Researcher: The target is the sporulation protein YabP from Eubacteriales: MEEKVVNISHKLILDNRKEASVTGVKDVISFDEKEILLQTADGKLQIRGSGLHVKGLNLEKGEAALAGHVDSLVYLSKDSPRKEEPLFTRLFR

The starting design is an 89-residue minibinder: SEVERLDREIRGLLREVRRLIDRAAREVRRPGSPLGRLVRMAARFLAALRRRHRRIMENITPGSVDALKLVRRNLLEFREQVKEIIRRA

Predicted starting complex, target first:
């Protein structure tokens, strides 16, 4: 079955853990040499590493190219649960 | 020095792009529209570039010149994208 086609689909390509291409970028939450946090069509994407920096950003297309040394990529949430109480807080009562 | 020259250029570009983003925000009639979203994203990306510039300047290393040149290139390209948002608004 073909996935529903949307204008902003999310894709991540990682080349040798030194370069990454990200599509479906809806917002740039933070950019740091050790951590990049992006809001994407599929949730918040946390990229951690060292020497991380932007090689390019296309605002209209929602595309970002990154460089550095990537240690990990983690999806934190597909959406923000009201910004007040993340799901993990409920799970750890 | 080259670091000092790049530092001055980048600070000037940060101010120029900020003014363009502010103009884009005024010209976009519906903040919730696709163009309004681009303006907000642009503002956040500018803030990220400003923070990266500051951190580079806080600890100059042999790679700082290349890192600053990349920040400058990003700002120049980003400036053109913000101008396009204004044109479309």
């Amino acid at each position: 079955m073909e996935e529903k086609v949307v204008n902003i689909s999310h894709k991540l390509i990682l080349d040798n853990r030194k370069e990454a291409s990200v599509t479906g970028v809806k917002d740039v939450i933070s950019f740091d040499e050790k951590e990049i946090l992006l809001q994407t069509a599929d949730g918040k994407l946390q990229i951690r590493g060292s020497g991380l920096h932007v090689k390019g950003l296309n605002l209209e297309k929602g595309e970002a190219a990154l460089a550095g040394h990537v240690d990990s990529l983690v999806y934190l949430s597909k959406d923000s649960p009201r910004k007040e109480e993340p799901l993990f807080t409920r799970l750890f009562r | 020095s080259e670091v000092e020259r790049l530092d001055r250029e980048i600070r000037g570009l940060l101010r120029e792009v900020r003014r363009l983003i502010d103009r884009a925000a005024r010209e976009v009639r519906r903040p919730g529209s696709p163009l309004g979203r681009l303006v907000r994203m642009a503002a956040r990306f500018l803030a990220a570039l400003r923070r990266r510039h500051r951190r580079i300047m806080e600890n100059i290393t042999p790679g700082s010149v290349d890192a600053l040149k990349l920040v400058r290139r990003n700002l120049l390209e980003f400036r053109e994208q913000v101008k396009e948002i204004i044109r479309r608004a």

Where do they meet?

Modeller: Binder helices 2 and 3 lie against the target's strands and loops at V25 to E33 and H53 to E60. There the target offers hydrophobic side chains such as F31, V54, L57 and L59, accessible backbone groups, and the acidic D27 and E60. All structures and binding effects here are computed, and would take experiments to confirm.

Researcher: In helix 2, binder R37 grazes target K26, and binder L38 rests on target L59 and E60. Is R37K/L38R neutral for binding?

Modeller: Yes, it is predicted to be neutral, so the start remains the running best. K37 has no stable contact, while R38 keeps both of leucine's partners, probably through the hydrocarbon stretch of its side chain.

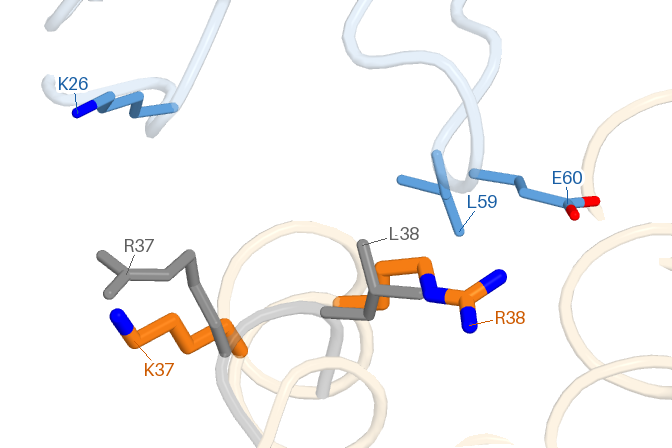
R37K/L38R near target K26, L59 and E60, with old side chains gray, new ones orange and target residues blue. In every panel, a dashed line is a polar contact in that particular model; the description keeps to bonds found in a majority of the models.

Researcher: Binder A48, also in helix 2, touches target F31. Would A48Y strengthen the grip?

Modeller: Yes, predicted binding strengthens greatly, and this becomes the running best. Y48 packs against target F31, H53 and V54 and hydrogen-bonds to the V54 backbone, though binder L38 loses target E60. The larger side chain probably covers hydrophobic surface that alanine leaves open.

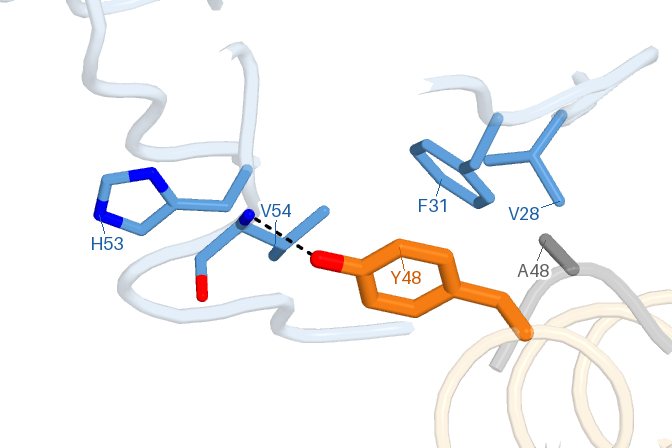
A48Y with target V28, F31, H53 and V54.

Researcher: In helix 3, binder Q81 hydrogen-bonds to the target backbone at L57 and L59 and touches N58. If we introduce Q81Y, should we expect improvement?

Modeller: No, expect a steep decline. The pose shifts, with Y81 against target L59 and F88 and other binder residues meeting target L87, L91 and F92. Both backbone bonds disappear, as does the salt bridge from binder R88 to target E60. Glutamine's amide can donate and accept hydrogen bonds in a geometry that tyrosine probably cannot match.

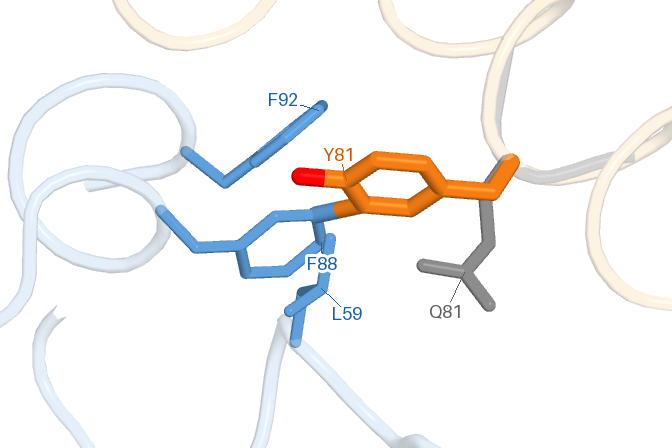
Q81Y with target L59, F88 and F92, the old binder laid onto the new pose.

Researcher: Binder Y48 contacts target F31, H53 and V54. What is the expected outcome of Y48D relative to the running best?

Modeller: Binding is predicted to be severely impaired. No reliable pose emerges, so there are no new contacts to describe. A short, charged aspartate would presumably give up the ring's packing and be costly to bury beside target F31.

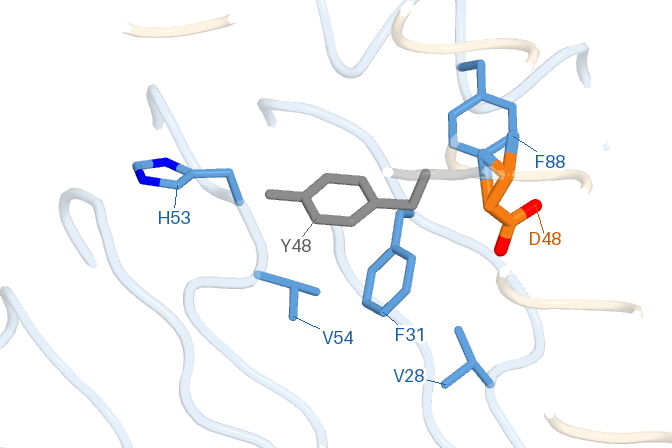
Y48D with target V28, F31, H53 and V54.

Researcher: Binder R73, in helix 3, hydrogen-bonds to the backbone of target K55. After R73Q, is binding more or less avid?

Modeller: Apparently neither, as modelled binding looks unchanged, and R73 stays. Q73 makes no lasting contact, which suggests that this hydrogen bond contributes little.

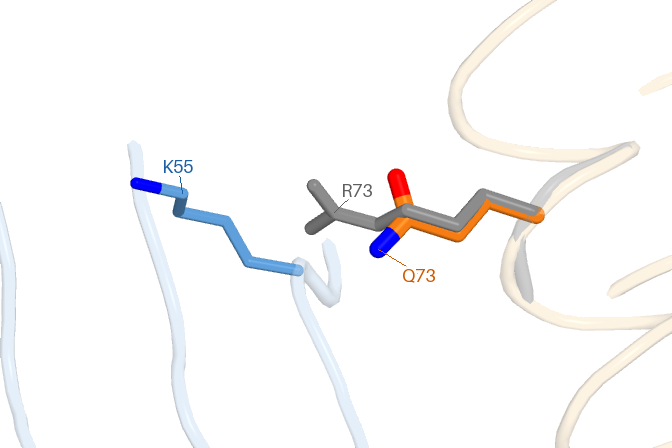
R73Q with target K55.

Researcher: Binder D22 in helix 1 and G32 in a loop have no stable target contacts. Were the binder to carry D22R/G32D, how would it fare?

Modeller: Likely on par with the running best, so neither mutation is kept. Both positions remain free of steady contacts, which may explain the tolerance, although binder L38 regains target E60.

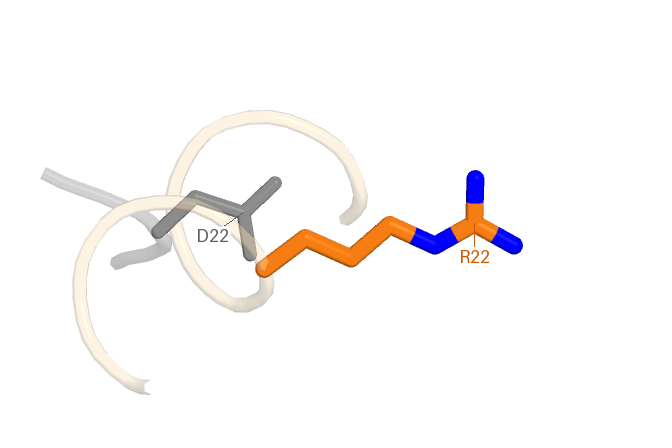
D22R, with no target residue close enough to draw.

Researcher: Binder R88, near the end of helix 3, forms a salt bridge with target E60. Is R88N a neutral change?

Modeller: Yes, neutral in the predictions, and R88 stays. N88 only brushes target E60. Elsewhere, binder R40 gains a salt bridge with target D27 and binder L38 meets target E60, while binder M41 loses target V28. Either the original bridge matters little or these gains offset its loss.

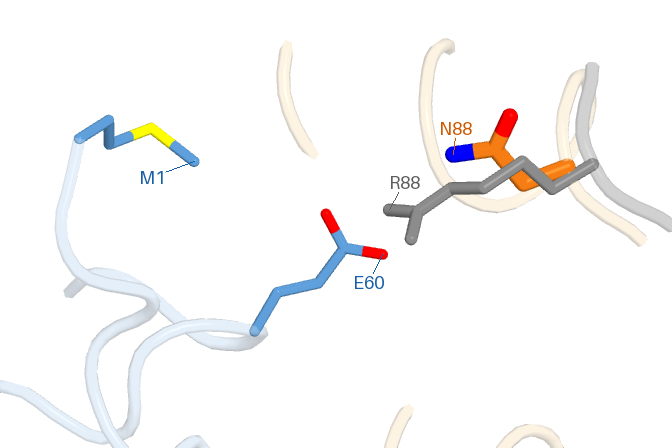
R88N with target M1 and E60.

Researcher: Binder D7 in helix 1 has no regular partner on the target, and F78 in helix 3 leans on target L59. Would D7S/F78L strengthen the grip?

Modeller: Yes, it strengthens computed binding, and both mutations join A48Y in the running best. S7 makes no stable contact, and L78 hardly reaches target L59. However, binder R37 gains a hydrogen bond to the target K26 backbone, and binder L38 and Q81 gain packing against target E60 and L59, respectively. The smaller leucine may let its neighbours settle closer, but neither mutation can be credited alone.

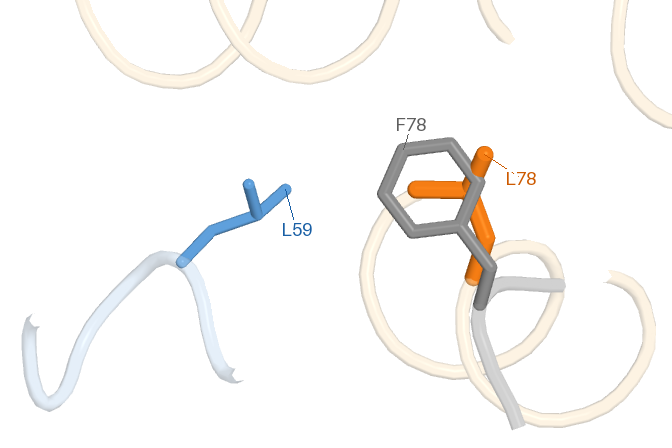
F78L with target L59.

Researcher: In helix 2, binder R52 forms a salt bridge with target E33 and lies against H53. Should we expect R52Q to improve the binder?

Modeller: No, expect no meaningful change, so R52 remains. Q52 loses the bridge and only skims target H53, suggesting that neither contact is essential.

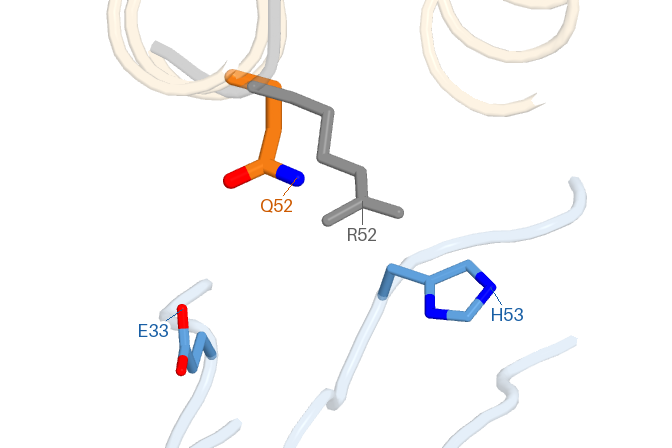
R52Q with target E33 and H53.

Researcher: Binder L70, in helix 3, sits against target K55. Give me the expected outcome of L70E.

Modeller: Likely comparable to the running best, which stands. E70 still packs against target K55, so this spot does not appear to need a hydrophobic residue.

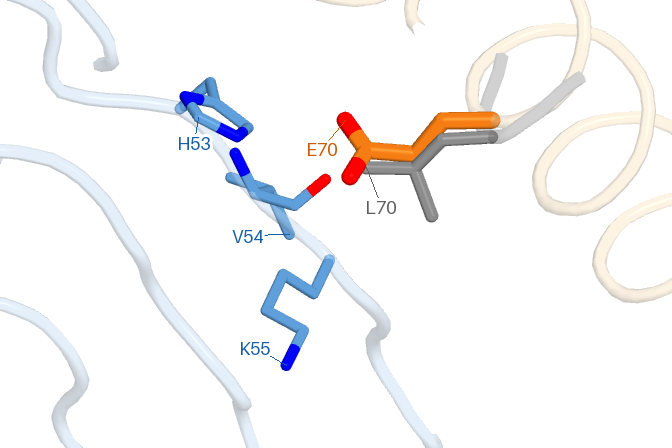
L70E with target H53, V54 and K55.

Researcher: Binder Y48 now contacts target F31 and V54, with its backbone bond to V54, while binder R73 just grazes target K55. After Y48L/R73Y, is binding more or less avid?

Modeller: Neither, according to the prediction, and the pair is not carried forward. L48 packs against target V28, S30 and F31, and Y73 stays marginal at target K55. Binder L49 and R52 pick up target F31, and binder L70 replaces R52 at target H53. Binder R44 and R51 lose their bonds to the target backbone at V28 and F31. Hydrophobic packing seems able to compensate for lost hydrogen bonds, including tyrosine's, at least in this pairing.

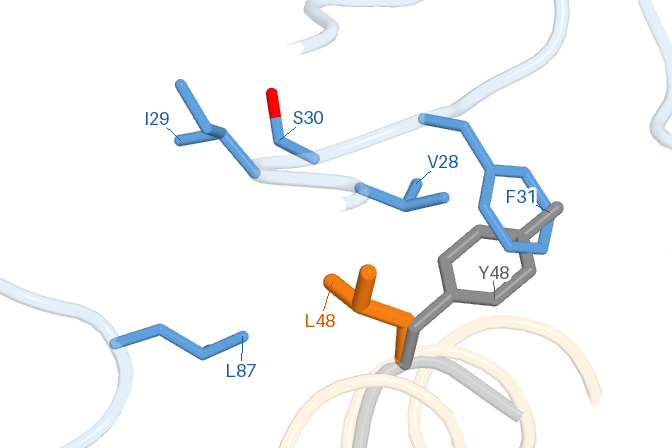
Y48L with target V28, I29, S30 and F31, the old binder laid onto the new pose.

Researcher: Binder R52 engages target E33 and H53, and binder L70 touches target K55. Were the binder to carry R52Y/L70D, how would it compare?

Modeller: Likely level with the running best, so nothing is adopted. Y52 retains target H53 without the E33 bridge, while D70 forms a salt bridge with target K55. The changes may cancel, or both bridges may be worth little in competition with water.

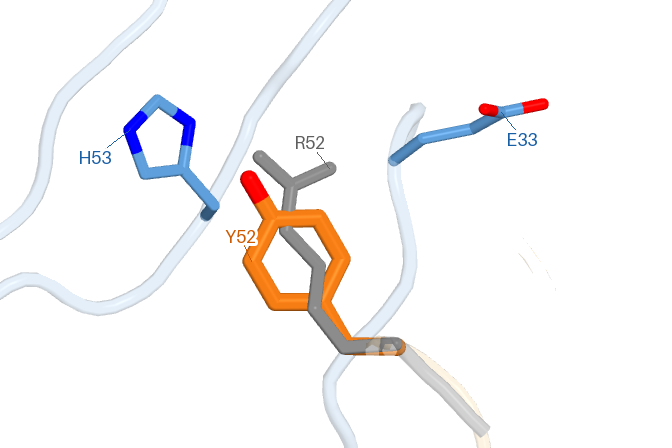
R52Y with target E33 and H53.

Researcher: Neither binder D22 nor the binder's loop residue P31 holds a steady target contact. Is D22R/P31K neutral for binding?

Modeller: Yes, the computed effect is neutral, leaving the running best in place. K31 stays unengaged, but R22 now lies against target L91 and F92 and hydrogen-bonds to the L91 backbone. Binder R18 and R44 also reach target L91 and L87, respectively. These contacts with the target's C-terminal end seem to add little.

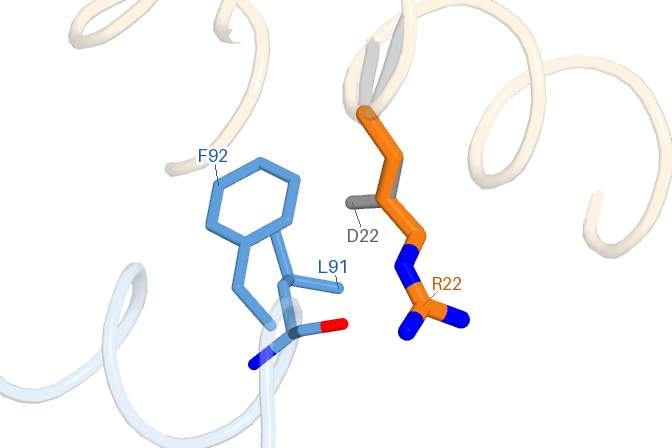
D22R with target L91 and F92, the old binder laid onto the new pose.

Researcher: Binder R23 in helix 1 lacks a stable contact, whereas M41 in helix 2 nestles against target K26, D27, V28 and L59. Would R23E/M41L tighten the grip?

Modeller: No, predicted binding stays roughly where it was, and the pair is set aside. E23 finds no steady partner. L41 trades target K26 for L57 and keeps the rest, so leucine probably fills much the same space as methionine.

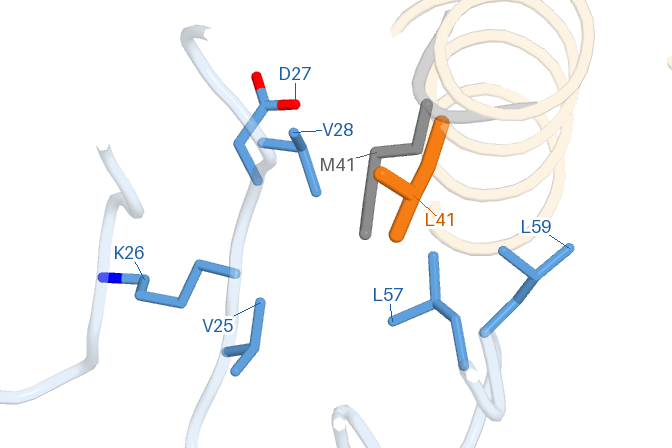
M41L with target K26, D27, V28, L57 and L59.

Researcher: With binder M41 on that same patch and R73 skimming target K55, should we expect improvement from M41L/R73K?

Modeller: No, expect little difference, so the running best holds. L41 contacts target D27, V28 and L59, and K73 is as marginal as the arginine. Both mutations conserve side-chain character, which plausibly explains the result.

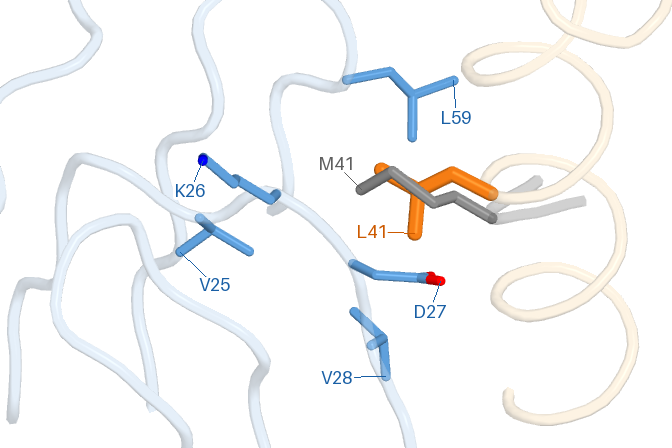
M41L with target V25, K26, D27, V28 and L59.

Researcher: Binder Y48 covers target F31 and V54, and both it and binder N74 in helix 3 hydrogen-bond to the V54 backbone. What outcome is expected for Y48E/N74H?

Modeller: Modelled binding is heavily impaired, with no dependable pose. As with Y48D, an acid beside a hydrophobic patch is a likely cause. Losing the amide at binder position 74 could also hurt, and this variant cannot separate the two.

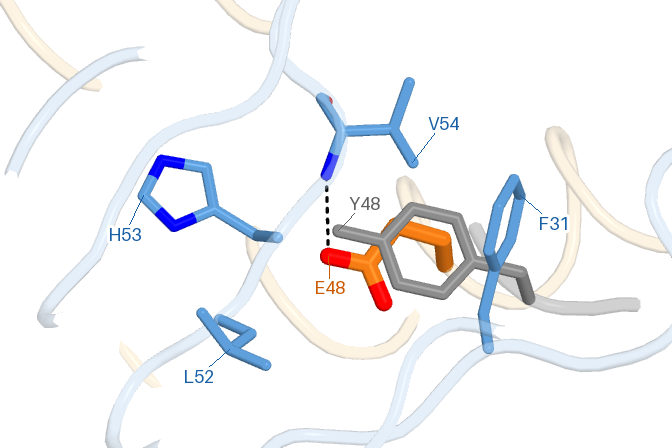
Y48E with target F31, L52, H53 and V54.

Researcher: Binder F45 sits among target F31, V54 and L57, one helical turn from binder Y48 on target F31 and V54. How would a binder carrying F45Y/Y48M fare?

Modeller: Likely worse than the running best. Y45 keeps target V54 and L57 but loses F31. M48 touches target V28 and F31 without bonding to V54, and binder R44 loses its bond to the target V28 backbone. The added hydroxyl at 45 may suit this nonpolar patch poorly, or methionine may replace the ring imperfectly.

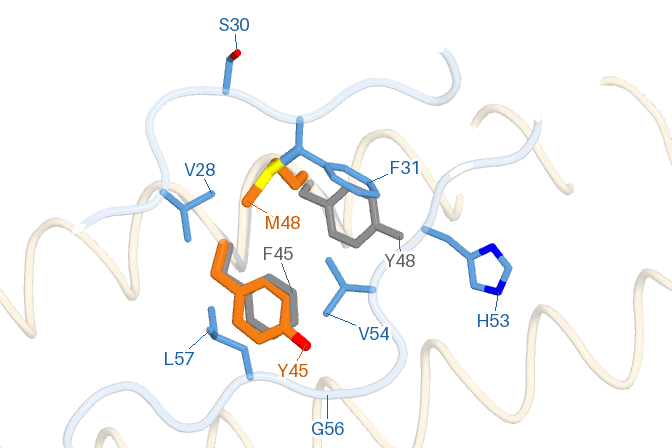
F45Y/Y48M with target V28, F31, V54 and L57.

Researcher: Which design comes out best overall?

Modeller: The one carrying D7S/A48Y/F78L, which has a confidently modelled interface and is predicted to bind far better than the start: SEVERLSREIRGLLREVRRLIDRAAREVRRPGSPLGRLVRMAARFLAYLRRRHRRIMENITPGSVDALKLVRRNLLELREQVKEIIRRA

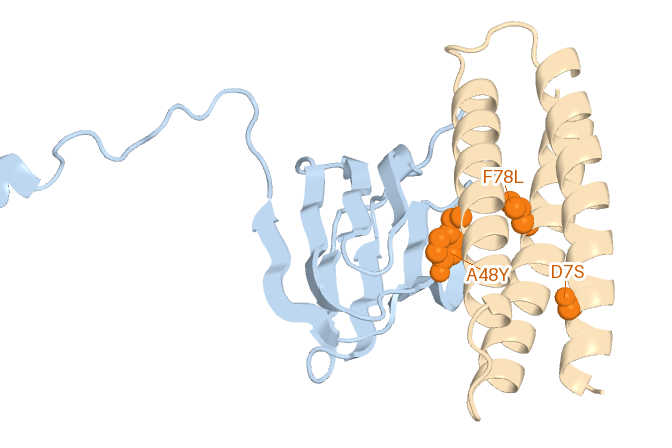
The whole final complex, with the target pale blue, the binder pale orange and side chains that differ from the start as orange spheres.

Researcher: What does this target want from a binder?

Modeller: The predictions favor a large, uncharged side chain at binder position 48, against target F31. Tyrosine is best supported, and leucine is comparable alongside R73Y. They also favor Q81, whose amide bonds to the target backbone at L57 and L59. Binder F45 on the hydrophobic patch and N74 at the target V54 backbone look worth keeping, though neither is changed alone. Methionine or leucine serves at 41, and leucine at 78 is favored together with D7S.

Binder positions 37, 38, 52, 70, 73 and 88 tolerate the substitutions tried, and individual salt bridges seem to matter little. What the predictions advise against is alanine or an acid at 48, tyrosine at 81, and the F45Y/Y48M pair.